# Designing a minibinder for an HTH arsR-type domain

The target is the HTH arsR-type domain-containing protein from Rhizocola hellebori.

Target sequence: MAAAKTVQPSADLSEDDAVKLAAVLRALAHPARLQILSLINAAPGAESNVSELRPFFTMSQPALSKHLAVLLDVQIVLCDKRRSWHWYRLNLPVISELVKQLPG

Starting binder sequence: MKSLPEQVQELIERLERIAARPGHLRDPASLAEIDRVDDEFDELMERAGPGPEAEEGVRRFREAYLASLRPQ

Backbone model:
């Protein structure tokens, strides 16, 4: 009987999905990038810009901008341009999906 | 003596050599080398400071860095 048959969820990540997940996780695996995410999340309105982030780091503006660009490319953050400033915020749907893919 | 674009190019070429290794994403030594190149790029940007060449260097290096984290 069909009622005795169970539908098993996928037992593991597909190889292709594991490769994509690993690439995103490697992009996140940097202390400066993790600190950037924490600071954006703590900022008023959960958004921030380079001027507000810089005082928390000793790195130069080009180095900070590189880390933000990496986070943008893997879509962990989003960027809006408002009156000549680039404002960054967390991409919560993408982050939530990333967390769901981790075991545990 | 080396220009900023030349120094950025040398770091990109190091990333490309690491990424060309079979199975580099499964090799802790290769991943550690990528991390070191990323840190060296940050140090280079500290020395160079802001400017058009630094902005272009960030764009070029970012593309190569992300490519090195994906399989061939």
């Amino acid at each position: 009987m069909a009622a005795a048959k169970t539908v098993q969820p996928s037992a593991d990540l597909s190889e292709d999905d594991a490769v994509k997940l690993a690439a995103v996780l490697r992009a996140l695996a940097h202390p400066a990038r993790l600190q950037i995410l924490s600071l954006i999340n703590a900022a008023p309105g959960a958004e921030s810009n380079v001027s507000e982030l810089r005082p928390f780091f000793t790195m130069s503006q080009p180095a900070l901008s590189k880390h933000l660009a990496v986070l943008l490319d893997v879509q962990i953050v989003l960027c809006d341009k408002r009156r000549s400033w680039h404002w960054y915020r967390l991409n919560l749907p993408v982050i939530s999906e990333l967390v769901k893919q981790l075991p545990g | 003596m080396k220009s900023l674009p030349e120094q950025v190019q040398e770091l990109i070429e190091r990333l490309e050599r690491i990424a060309a290794r079979p199975g580099h994403l499964r090799d802790p030594a290769s991943l550690a080398e990528i991390d070191r190149v990323d840190d060296e790029f940050d140090e280079l940007m500290e020395r160079a400071g802001p400017g058009p060449e630094a902005e272009e260097g960030v764009r070029r290096f970012r593309e190569a860095y992300l490519a090195s984290l994906r399989p061939q």

All structures and binding outcomes here are computed predictions, not assay measurements.

## The second helix and the loop before it

Trial 1 makes the replacement p.Asp42Tyr in the binder's second helix. The starting design cannot be placed reliably on the target, so the partners of Asp42 are unknown. Predicted affinity falls. The variant's placement is also uncertain, and contacts cannot explain the loss.

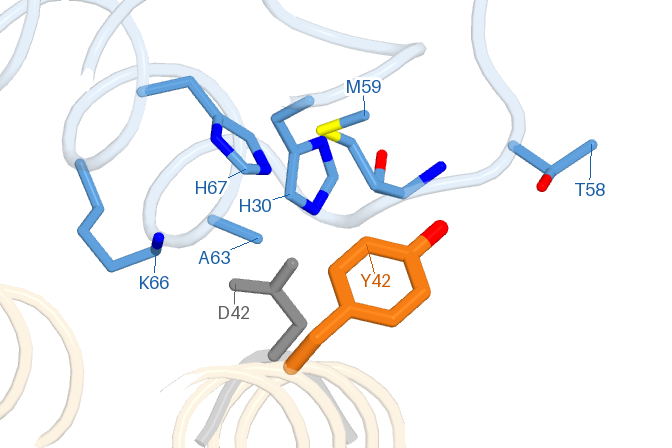
The p.Asp42Tyr site, with the old side chain gray, the new one orange, and target residues including His30, Lys66 and His67 blue. Here and below, any dashes link polar atoms that lie close in one sampled model; a bond that most other predictions lack is treated as absent in the text.

Trial 2 exchanges the same aspartate for a neutral amide, p.Asp42Gln. The modelled interaction gets weaker, again without a dependable structure. Both replacements remove a negative charge, which may therefore be useful here.

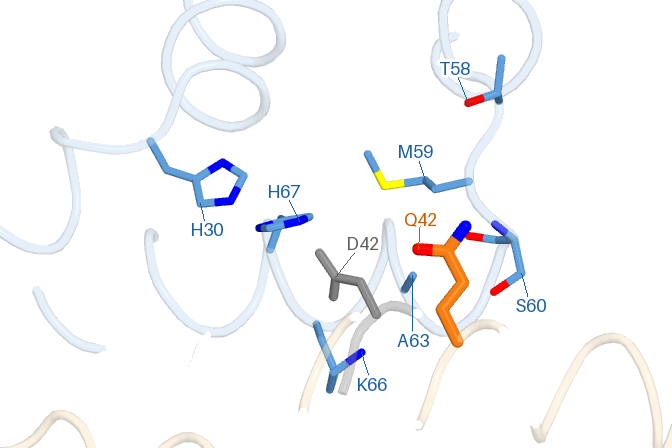
Replacement p.Asp42Gln, with target residues including Ala63, Lys66 and His67.

Trial 3 introduces p.Leu25Arg in the preceding loop, where the leucine's contacts are likewise unknown. The variant is expected to be a weaker binder. Its position on the target remains unresolved, leaving the cause unclear.

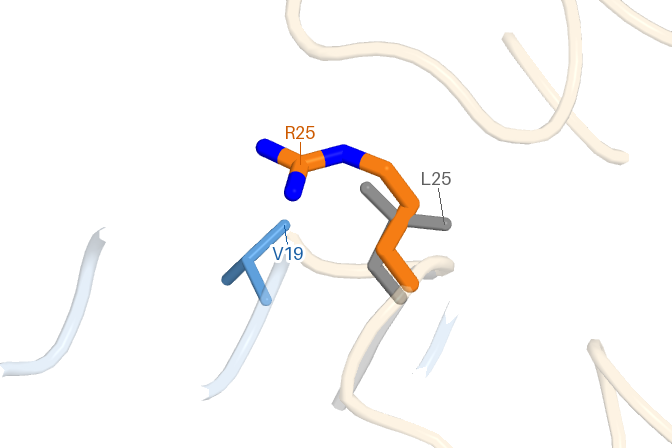
Replacement p.Leu25Arg beside target Val19, with the old binder overlaid on the new pose.

Trial 4 gives that leucine's place to an aromatic residue, p.Leu25Tyr. Predicted affinity rises sharply, and this becomes the working design. The complex is now well defined, with Tyr25 resting against target Val19. A broad ring may cover this nonpolar side chain better than leucine or charged arginine does.

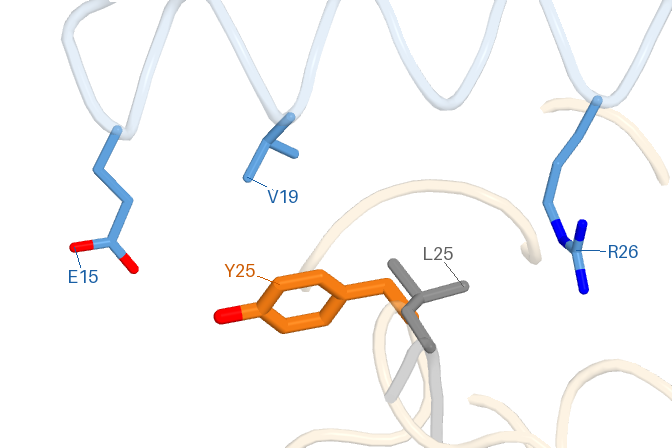
Replacement p.Leu25Tyr, with target Glu15, Val19 and Arg26.

## The face formed by the second and third helices

Trial 5 tests p.Phe61Ser in the third helix, where the phenylalanine lies against target Lys66. The modelled interaction gets much weaker, and the binder loses its defined placement. Lysine has a long hydrocarbon stem beneath its charge, which small, polar serine probably cannot cover as the ring does.

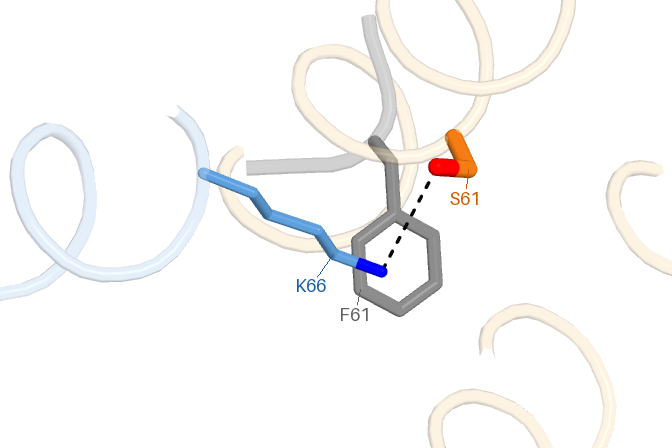
Replacement p.Phe61Ser beside target Lys66.

Trial 6, p.Glu46Phe, changes a second-helix glutamate that hydrogen bonds to the backbone of target Ser60. Predicted affinity falls steeply, and no reliable complex emerges. Phenylalanine's side chain cannot make that bond, a likely reason for the loss.

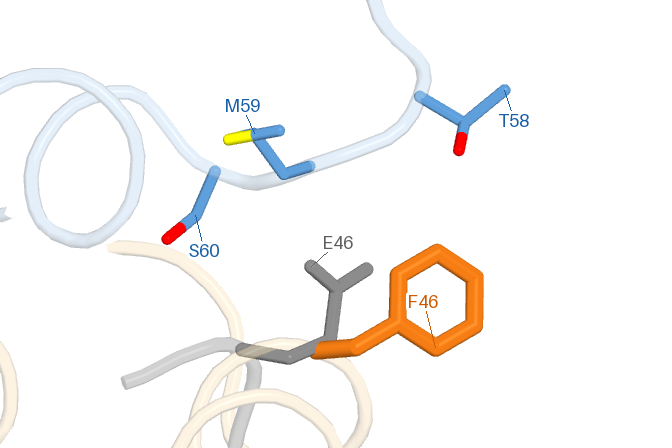
Replacement p.Glu46Phe, with target Thr58, Met59 and Ser60.

Trial 7 makes p.Asp38Leu in the same helix. Asp38 forms salt bridges with target Arg33 and Lys66, plus a backbone hydrogen bond to that lysine. The variant is expected to be a far weaker binder, and its placement is uncertain. Leucine is roughly similar in shape but uncharged, suggesting that the charge pairing matters.

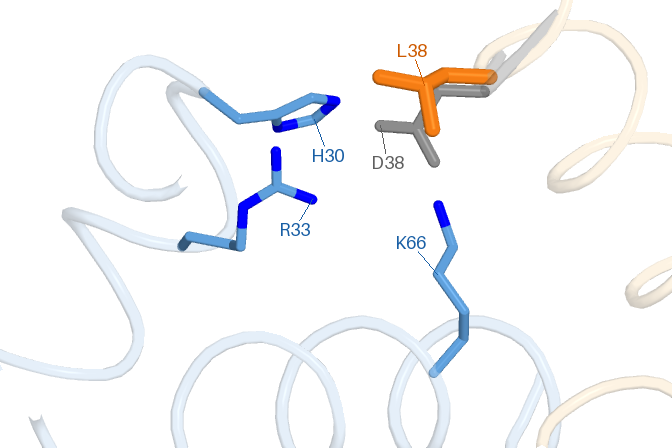
Replacement p.Asp38Leu overlaid on the earlier pose, with target His30, Arg33 and Lys66.

Trial 8 removes the same bridging side chain with p.Asp38Gly. Predicted affinity again falls a long way, leaving no trustworthy contacts. Glycine offers nothing to the positive charges and may also loosen the helix.

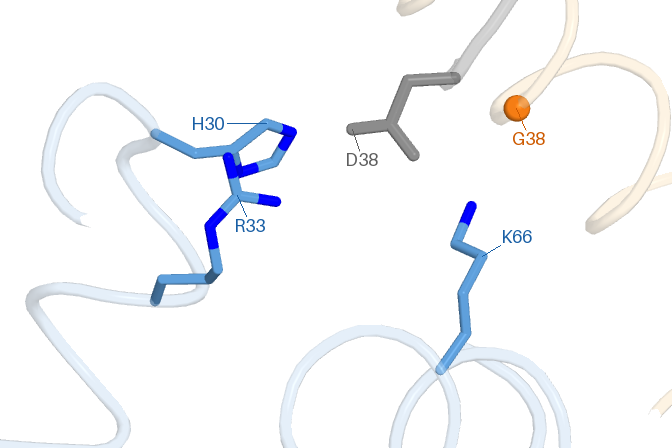
Replacement p.Asp38Gly, with target His30, Arg33 and Lys66.

Trial 9, p.Val58Glu, alters a third-helix valine nestled against target Pro62 and Lys66. The modelled interaction becomes far weaker, with no settled arrangement. Despite the nearby lysine, this spot probably needs nonpolar contact, since burying a carboxylate means stripping away its water.

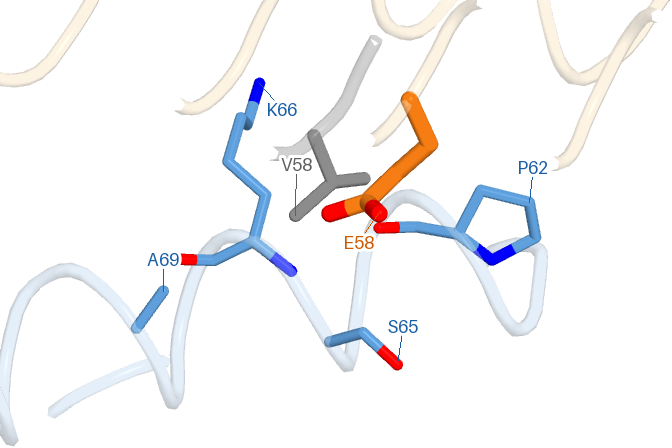
Replacement p.Val58Glu, with target Pro62, Ser65, Lys66 and Ala69.

## The tail and the helical face

Trial 10 makes p.Pro71Phe in the binder's C-terminal tail, where the proline touches target Val19. Predicted affinity rises, and Phe71 joins Tyr25 in the working design. The new ring reaches a different patch, target Val24, Asp73 and Val74. Proline restricts the backbone, so its removal may let the tail settle more favorably; the new contacts need not be the cause.

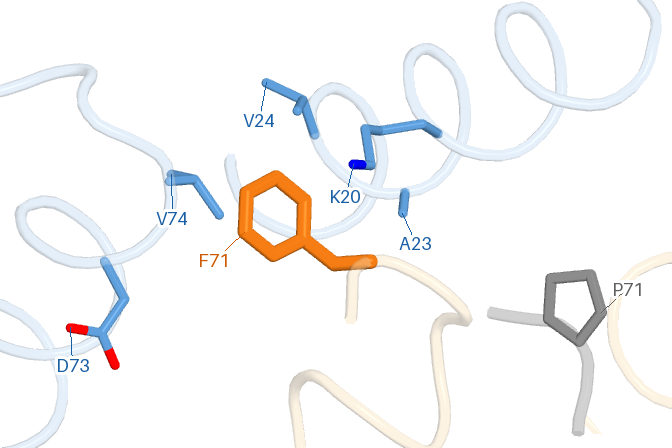
Replacement p.Pro71Phe near target Val24, Asp73 and Val74, with the old binder overlaid on the new pose.

Trial 11 applies p.Asp38Gly to this updated design, in which Asp38 still pairs with target Arg33 and Lys66. The modelled interaction gets much weaker, and the binder can no longer be positioned reliably. The altered tail apparently cannot compensate for the missing salt bridges.

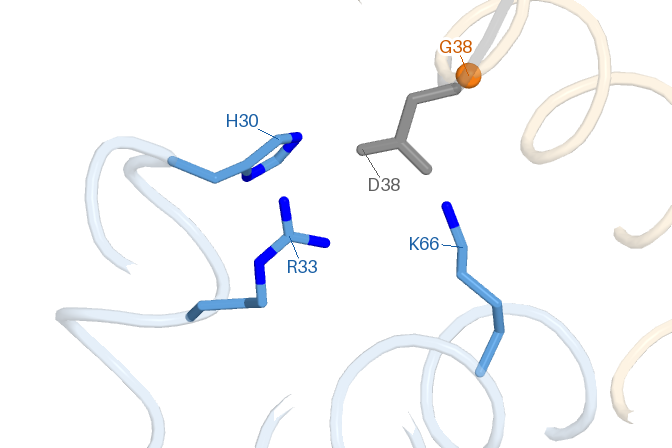
Replacement p.Asp38Gly overlaid on the earlier pose, with target His30, Arg33 and Lys66.

Trial 12 tests p.Ala54Tyr in the third helix, where the alanine meets target Pro62. Predicted affinity drops heavily, and the complex becomes ill defined. A space that suits a methyl group may be too tight for tyrosine.

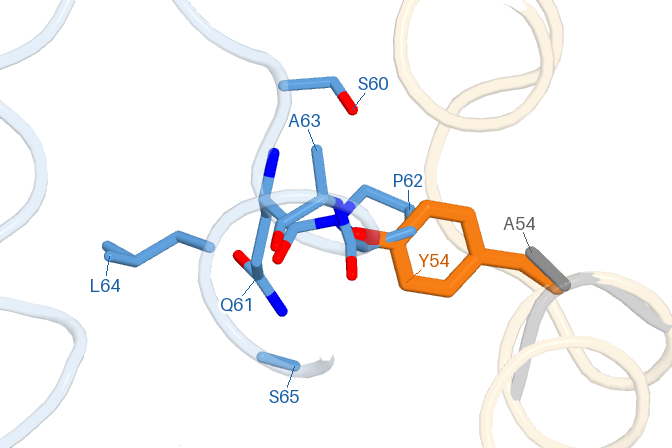
Replacement p.Ala54Tyr overlaid on the earlier pose, with target Ser60 through Ser65.

## The second helix's acidic residues and the tail

Trial 13, p.Glu46Asp, shortens the glutamate that bonds to the backbone of target Ser60. The variant is expected to be a stronger binder and becomes the working design. Asp46 keeps the backbone hydrogen bond and also bonds to the serine's side chain. The shorter acid probably positions its carboxylate better, with less flexibility to lose on binding.

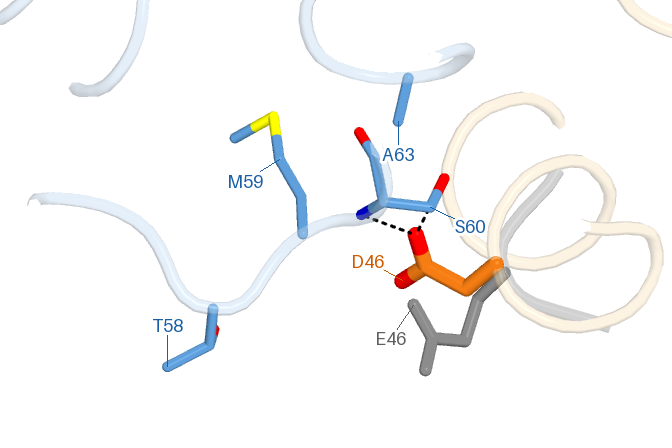
Replacement p.Glu46Asp, with target Thr58, Met59, Ser60 and Ala63.

Trial 14 introduces p.Asp42Thr. In the working design, Asp42 sits against target Ala63 and His67, hydrogen bonds to that histidine, and forms a salt bridge with target Lys66. Predicted affinity falls sharply. Thr42 makes only a hydrogen bond to Lys66, while binder Asp46 gains contact with target Met59. The lost charge and histidine bond likely outweigh these additions, consistent with the losses for neutral tyrosine and glutamine.

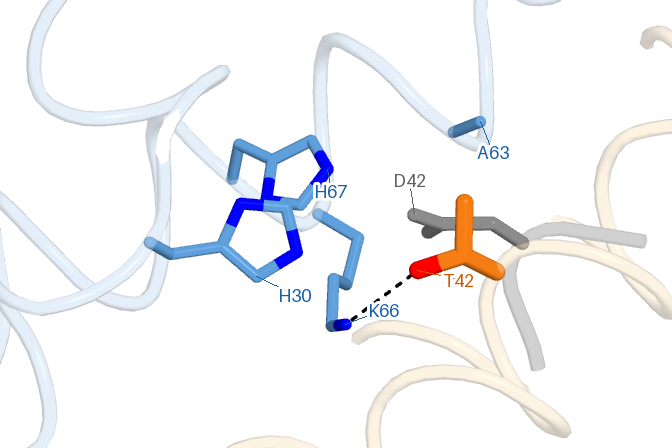
Replacement p.Asp42Thr, with target His30, Ala63, Lys66 and His67.

Trial 15 makes p.Asp46Ala at the aspartate bonded to both backbone and side chain of target Ser60. The modelled interaction gets far weaker, and the binder's placement is doubtful. Small alanine and bulky phenylalanine both fare badly here, pointing to the missing carboxylate more than to size.

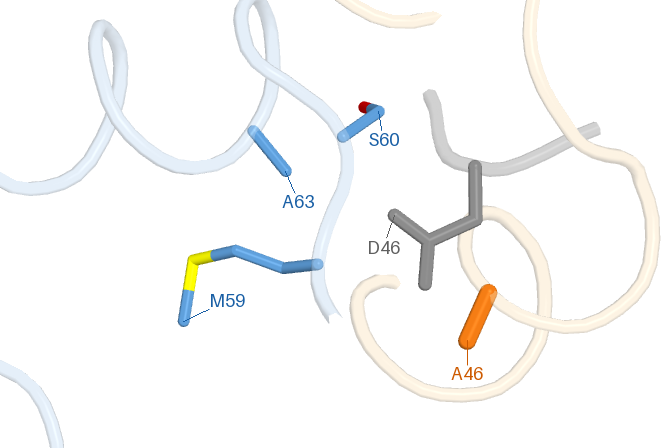
Replacement p.Asp46Ala, with target Met59, Ser60 and Ala63.

Trial 16, p.Phe71Ala, trims the ring that lies against target Val24, Asp73 and Val74. Predicted affinity is essentially unchanged, and the working design keeps Phe71. Ala71 only grazes target Val19. The ring's contacts thus seem dispensable, and the gain in trial 10 more plausibly comes from removing proline.

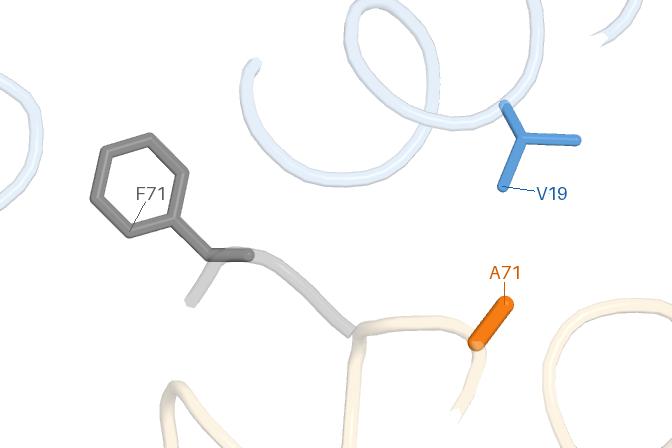
Replacement p.Phe71Ala beside target Val19, with the old binder overlaid on the new pose.

## The whole interface

The best design carries p.Leu25Tyr, p.Glu46Asp and p.Pro71Phe. Its interface is confidently modelled, and it is expected to be a far stronger binder than the starting design.

Final binder sequence: MKSLPEQVQELIERLERIAARPGHYRDPASLAEIDRVDDEFDELMDRAGPGPEAEEGVRRFREAYLASLRFQ

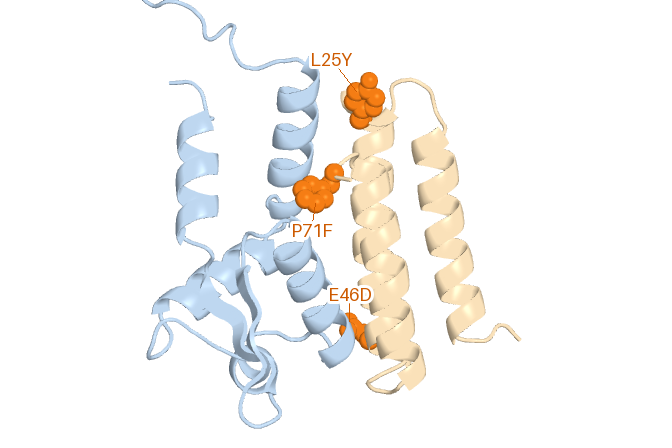
The final complex, with the target pale blue, the binder pale orange, and side chains that differ from the start as orange spheres.

The predictions favor a row of acidic side chains on the binder's second helix: Asp38 for target Arg33 and Lys66, Asp42 for target Lys66 and His67, and Asp46, in preference to glutamate, for target Ser60. Every uncharged replacement tried at these positions lowers predicted affinity.

On the third helix, they favor nonpolar side chains of fitting size, with small Ala54 against target Pro62, Val58 against target Pro62 and Lys66, and aromatic Phe61 along that lysine. Bulk at 54, negative charge at 58 and a small polar residue at 61 are all disfavored.

In the binder's loops, the predictions prefer tyrosine at 25, against target Val19, to leucine or arginine. Position 71 appears more tolerant: phenylalanine and alanine serve about equally, and proline is the residue to avoid.